How does a nanobody grip a surface where exposed backbone and charged loops lie beside hydrophobic side chains on strands? It has to satisfy polar groups that would otherwise face water while fitting closely against the nonpolar ones. The target here is an mRNA interferase from Bacillaceae.

Target sequence: MRIKRGNIHYVNFSSNRGSSIQRGVRPALILQCDAGNKHSTTTTVIPISSKQKGLPMHVRIDKSDCKMGELECTSYVFCEQIRVVNQDDVHSKICVVHKNVLERIHTALMIHLGFKKNKEKKEKLATV

Starting nanobody: QVQLQESGGGLVQAGGSLRLSCAASGSIFSIAGMGWYRQAPGKQRELLASISKNGIPMYADSVKDRFTISRDNAKNTVYLQINSLKPEDTAVYYCNSIARRDGGGYDIYWGQGTQVTVSS

All structures and binding changes here are a model's predictions, not experimental observations. Numbering runs sequentially along each chain, with no antibody scheme. Every swap is made in the binder, and each mutant is compared with the working design, the best so far.

Does isoleucine 56 to proline, in CDR2, enhance predicted binding? No, it is essentially unaltered. Ile56 only grazes the target's Gly69 and Glu70, and proline grazes Gly69, so little packing is at stake. The binder's Asn54 loses its hydrogen bond to Glu70 at no evident cost. Isoleucine stays.

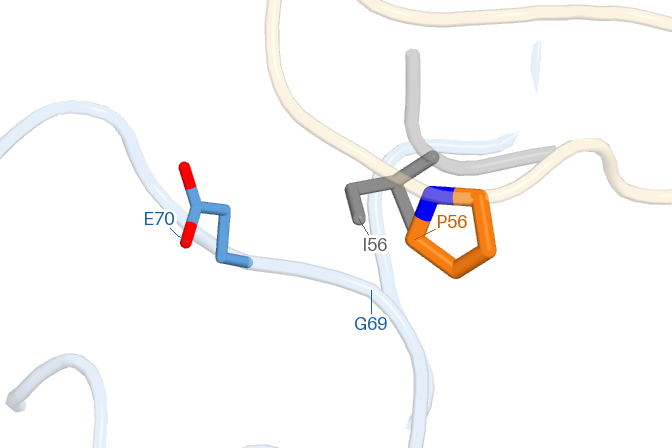
Isoleucine 56 to proline near Gly69 and Glu70, with the old side chain gray, the new one orange and target residues blue. The close-ups each come from a single predicted structure, whose polar contacts are dashed; the discussion ignores those that don't recur across predictions.

Is serine 52 to tryptophan, in CDR2, a predicted gain, loss or neutral change? A large loss. Serine makes no lasting contact with the target, and the mutant cannot be placed with confidence. There may be no room for an indole ring, but no contacts are available to confirm that.

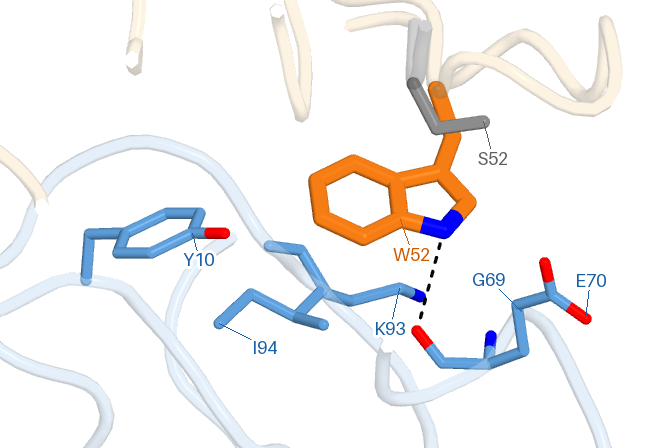
Serine 52 to tryptophan, with the target's Tyr10, Gly69, Glu70, Lys93 and Ile94.

True or false: methionine 58 to phenylalanine, in CDR2, is predicted to loosen binding. False; modelled binding is much tighter. Both side chains rest against the target's Met68, Gly69, Lys93 and Ile94, but the ring trades Cys95 for Met1. The binder's framework shifts too, leaving the target's Ser92 as Leu47 and Ala60 meet Met1. A flat, rigid ring plausibly covers this patch better than a flexible chain. Phe58 enters the working design.

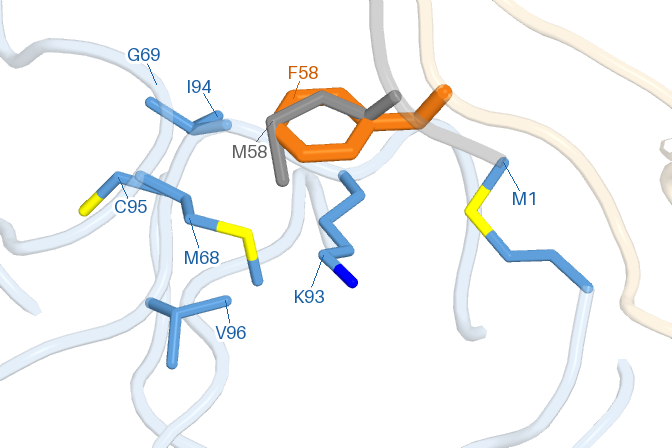
Methionine 58 to phenylalanine, with the target's Met1, Met68, Gly69 and Lys93 through Val96.

Put plainly, do glycine 104 to aspartate and isoleucine 108 to methionine, both in CDR3, help or harm? They help predicted binding. Where glycine had no stable contact, Asp104 hydrogen-bonds to the target's Ser49 and Ser50, whose hydroxyls suit a carboxylate. Met108 keeps isoleucine's backbone bond to the target's Gln22 and its packing on Val25 and His91, and now also leans on Gln22. Either swap could be responsible, and both are carried forward.

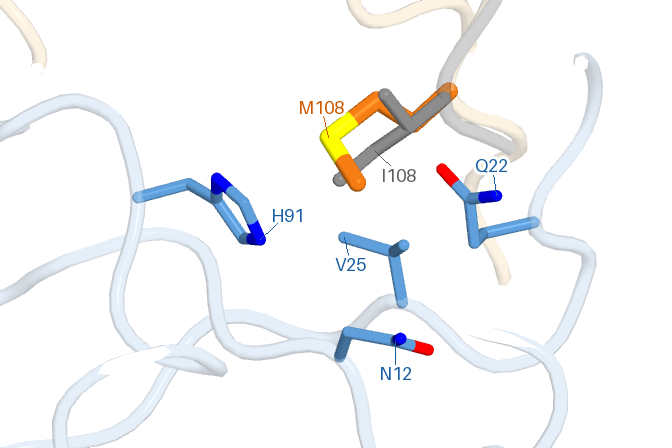
Isoleucine 108 to methionine, with the target's Asn12, Gln22, Val25 and His91.

Is modelled binding enhanced by tyrosine 106 to histidine with tyrosine 109 to phenylalanine, in CDR3? No, it is about the same. His106 still lies against the target's Tyr10, Val25 and Pro27 and bonds to the Val25 backbone, while Phe109 still covers the target's Ile21. Neither tyrosine hydroxyl seems essential. The working design is unchanged.

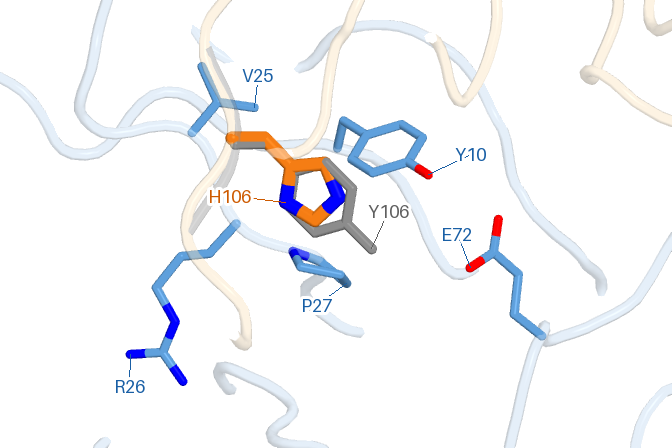
Tyrosine 106 to histidine, with the target's Tyr10, Val25, Arg26, Pro27 and Glu72.

Label arginine 100 to glutamate with glycine 105 to alanine, in CDR3, as gain, loss or neutral. A predicted loss. Arg100 forms a salt bridge with the target's Glu72, which another acid cannot do, and Ala105 merely brushes the target's Val25 and Arg26. The binder's Arg101 and Asp107 also let go of the target's Arg23. Charge reversal is a likely culprit, though it is not tested alone.

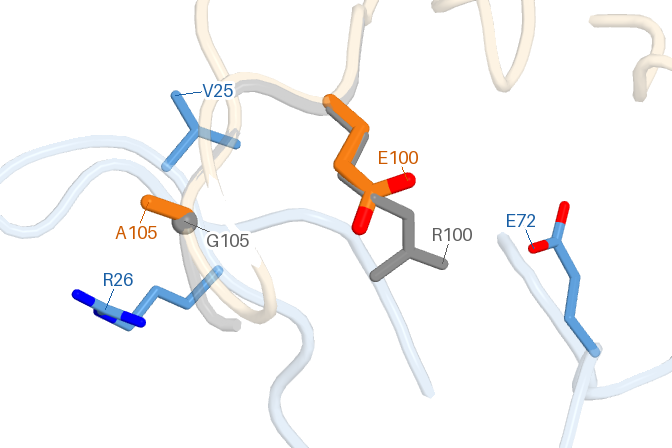
Glycine 105 to alanine and arginine 100 to glutamate, with the target's Val25, Arg26 and Glu72.

True or false: phenylalanine 58 to leucine with arginine 100 to tyrosine weakens modelled binding. True, and by a wide margin. Leu58 touches the same target residues as the ring, though perhaps less snugly. Tyr100 gives up the bridge to the target's Glu72 and finds no replacement. The blame cannot be divided between them.

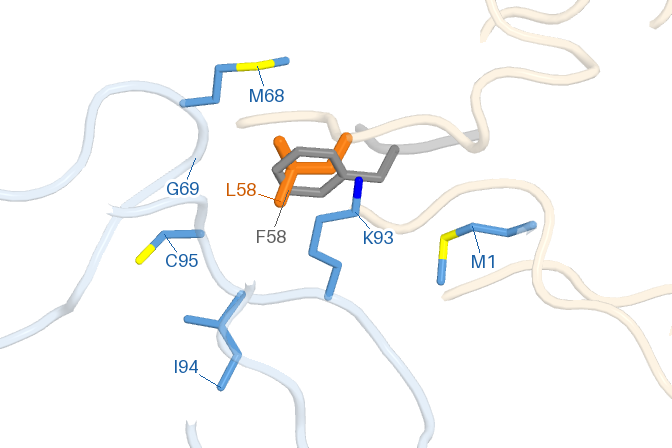
Phenylalanine 58 to leucine, with the target's Met1, Met68, Gly69 and Lys93 through Cys95.

Does asparagine 54 to arginine, in CDR2, help or harm predicted binding? Neither, really. A hydrogen bond to the target's Glu70 becomes a salt bridge with some packing. The cost of pulling charged groups from water may cancel the attraction. Asparagine stays.

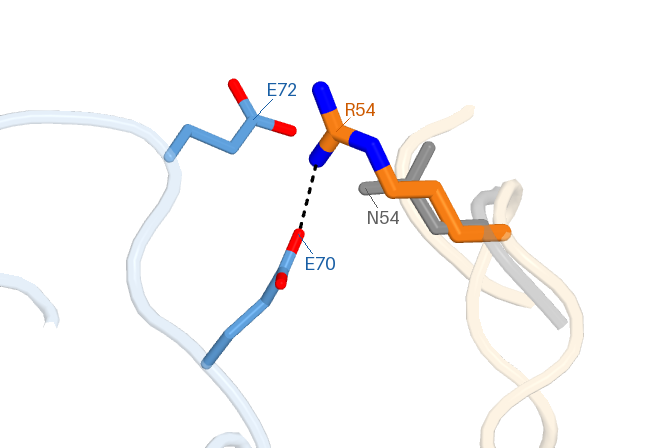
Asparagine 54 to arginine, with the target's Glu70 and Glu72.

Do phenylalanine 58 to valine and arginine 100 to valine enhance computed binding? No, it is greatly diminished. Short Val58 reaches only the target's Lys93, abandoning Met68, Gly69 and Ile94, and Val100 cannot pair with Glu72. Lost packing and lost charge pairing may both contribute.

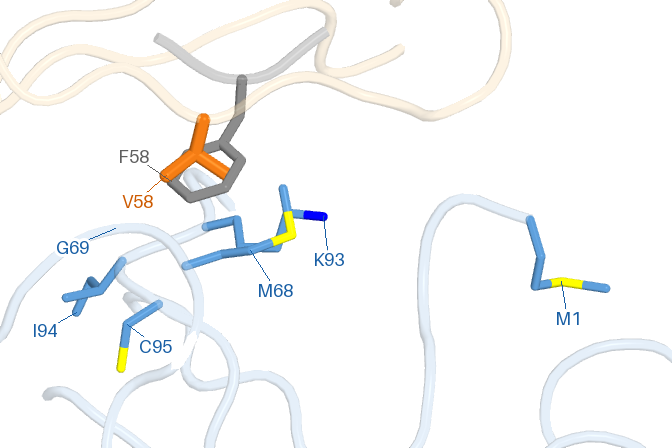
Phenylalanine 58 to valine, with the target's Met1, Met68, Gly69 and Lys93 through Cys95.

Gain, loss or neutral: how does lysine 53 to arginine, in CDR2, fare? Neutral, in the prediction. Arginine inherits lysine's salt bridge to the target's Glu72, while the binder's Arg100 loses its own. Either base appears to serve at 53, and the Arg100 bridge may be dispensable in this setting. Lysine stays.

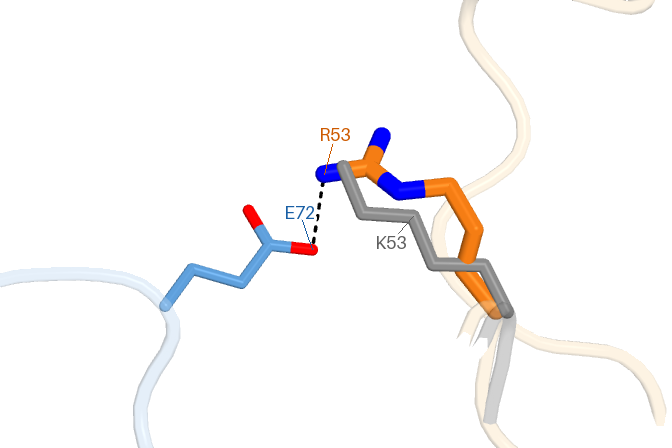
Lysine 53 to arginine, with the target's Glu72.

True or false: arginine 101 to tryptophan, in CDR3, is expected to bind less tightly. True; predicted binding falls. Arg101 hydrogen-bonds to the backbone of the target's Arg23, whereas tryptophan settles on nothing. The binder's Lys53 also loses its bridge to the target's Glu72. A long, flexible donor seems to suit this spot better than a bulky ring.

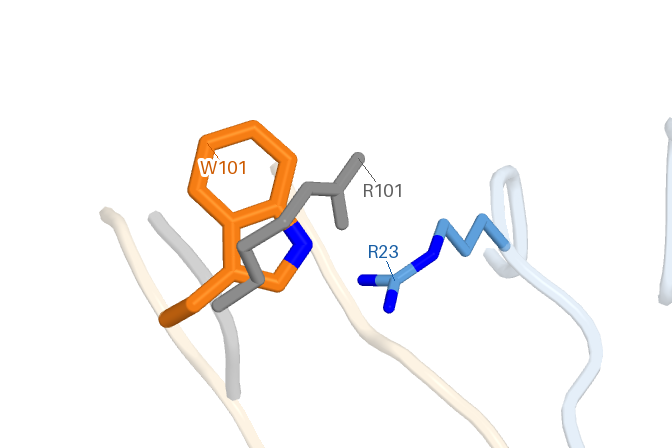
Arginine 101 to tryptophan, with the target's Arg23.

Does isoleucine 56 to tyrosine help or harm? Neither, by the model's reckoning. Ile56 by now packs against the target's Gly69 and Glu70; tyrosine covers Met68 and Gly69 and bonds to the Gly69 backbone. With proline also tolerated earlier, this position looks permissive. Isoleucine again stays.

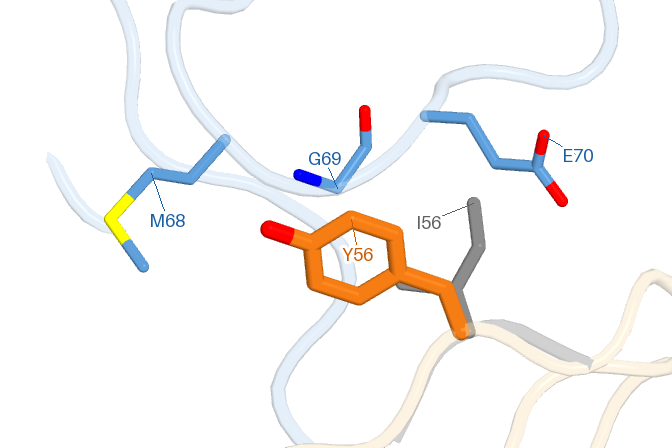
Isoleucine 56 to tyrosine, with the target's Met68, Gly69 and Glu70.

Is predicted binding enhanced by tyrosine 106 to isoleucine? No, it drops sharply. Isoleucine still touches the target's Tyr10, Val25 and Pro27, but the backbone bond to Val25 disappears, as does the bond from the binder's Arg101 to the target's Arg23. Histidine kept the Val25 bond, so a flat ring may seat the loop in a way that a beta-branched side chain cannot.

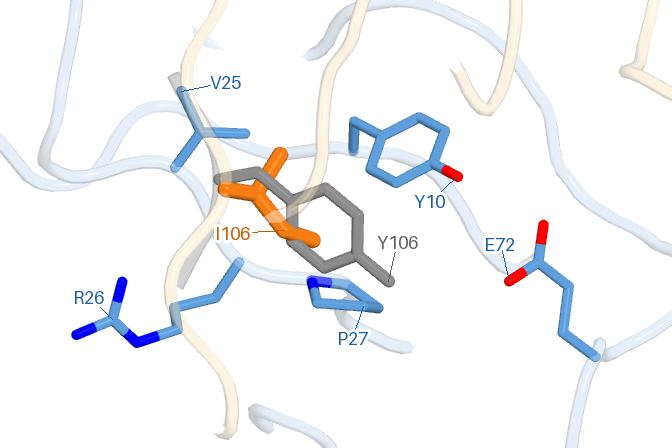
Tyrosine 106 to isoleucine, with the target's Tyr10, Val25, Arg26, Pro27 and Glu72.

How should glycine 105 to leucine with tyrosine 106 to phenylalanine be labelled: gain, loss or neutral? A predicted gain. Glycine only skimmed the target's Val25, whereas Leu105 rests on Gly24. Phe106 preserves tyrosine's packing and backbone bond. In the binder's framework, Leu47 leaves the target's Met1 and Asp61 bonds to that residue's backbone. Added nonpolar contact may explain the gain, but neither swap is isolated. Both join the working design.

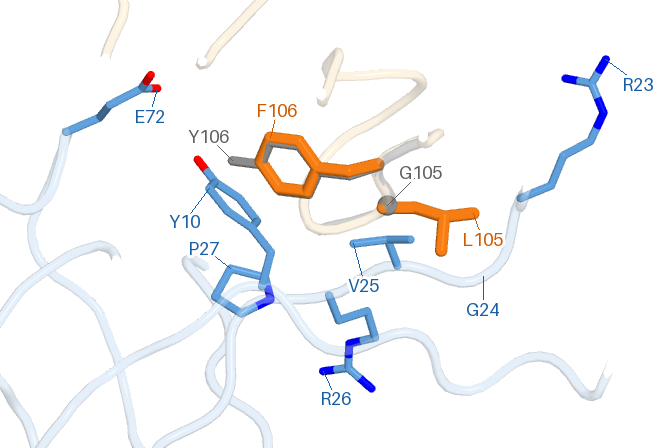
Tyrosine 106 to phenylalanine and glycine 105 to leucine, with the target's Tyr10, Arg23 through Pro27, and Glu72.

True or false: asparagine 54 to arginine weakens predicted binding in this updated design. False; the two are modelled as roughly equal. The hydrogen bond to the target's Glu70 again becomes a salt bridge without benefit, and asparagine is retained.

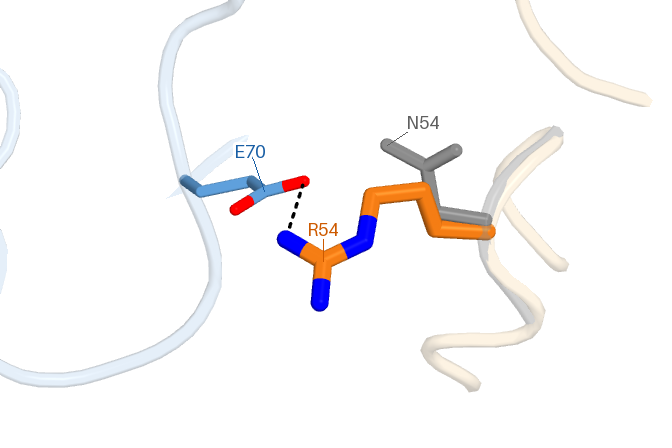
Asparagine 54 to arginine, with the target's Glu70.

Plainly, does methionine 108 to histidine help or harm? It badly harms predicted binding. Histidine keeps the packing on the target's Val25 and His91 and adds a hydrogen bond to His91, but loses Gln22, backbone bond included. Its binder neighbours Asp107 and Tyr109 release the target's Arg23 and Ile21. The polar ring seems to unseat a stretch that nonpolar isoleucine and methionine both leave in place.

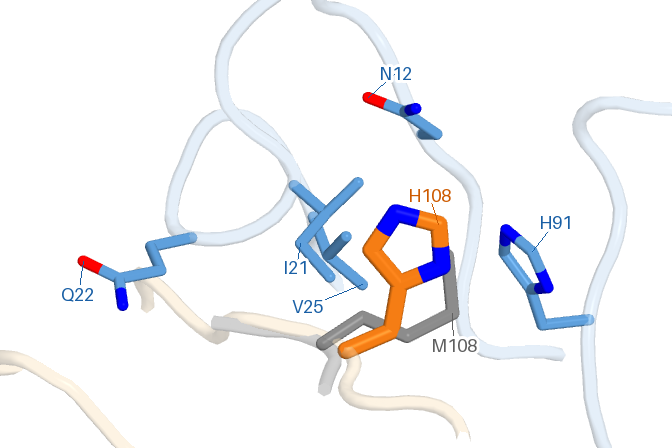
Methionine 108 to histidine, with the target's Asn12, Ile21, Gln22, Val25 and His91.

Do phenylalanine 106 to isoleucine and tyrosine 109 to methionine enhance modelled binding? No, it is much diminished. Met109 still covers the target's Ile21, but Ile106 again lacks the backbone bond to Val25. Since isoleucine at 106 caused a large predicted loss by itself, it is the likelier cause.

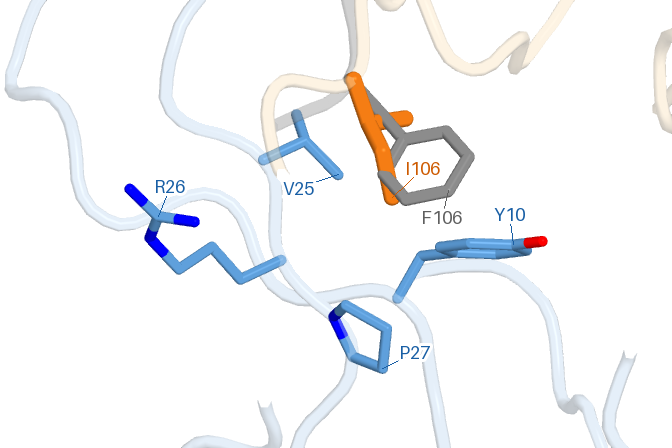
Phenylalanine 106 to isoleucine, with the target's Tyr10, Val25, Arg26 and Pro27.

The best design overall carries Phe58, Asp104, Leu105, Phe106 and Met108. It is predicted to bind far better than the start, with a confidently modelled interface.

Final nanobody: QVQLQESGGGLVQAGGSLRLSCAASGSIFSIAGMGWYRQAPGKQRELLASISKNGIPFYADSVKDRFTISRDNAKNTVYLQINSLKPEDTAVYYCNSIARRDGDLFDMYWGQGTQVTVSS

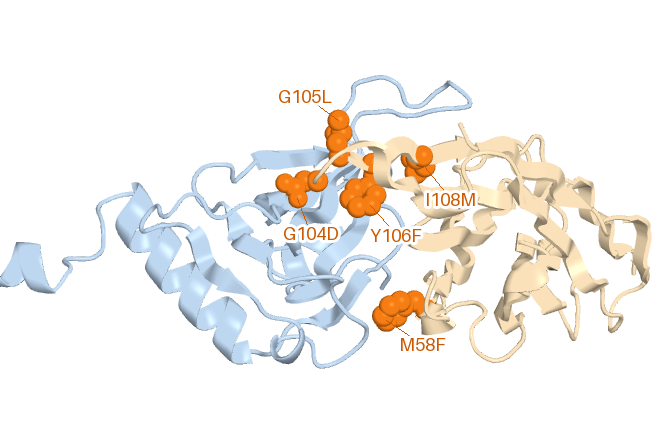
The final complex, with the target pale blue, the binder pale orange and side chains that differ from the start as orange spheres.

What does this target want? The predictions favor a CDR3 laid along the target's Ser20 to Val25, held by backbone bonds from binder positions 106, 108 and 110. They favor a flat ring at 106 against the target's Tyr10, Val25 and Pro27, a nonpolar chain at 108 against Val25 and His91, and phenylalanine at 58 over Met68, Gly69, Lys93 and Ile94. Asp104 beside the target's serines and Leu105 on its Gly24 belong to favored pairs, though neither is tested singly.

Among polar contacts, the predictions favor keeping the binder's Arg101 and Asp107 at the target's Arg23, and bases at 53 and probably 100 facing Glu72. Binder positions 54 and 56 tolerate the swaps tried without gaining from them. The choices to avoid are tryptophan at 52 or 101, isoleucine at 106, histidine at 108, and shrinking Phe58 while removing Arg100.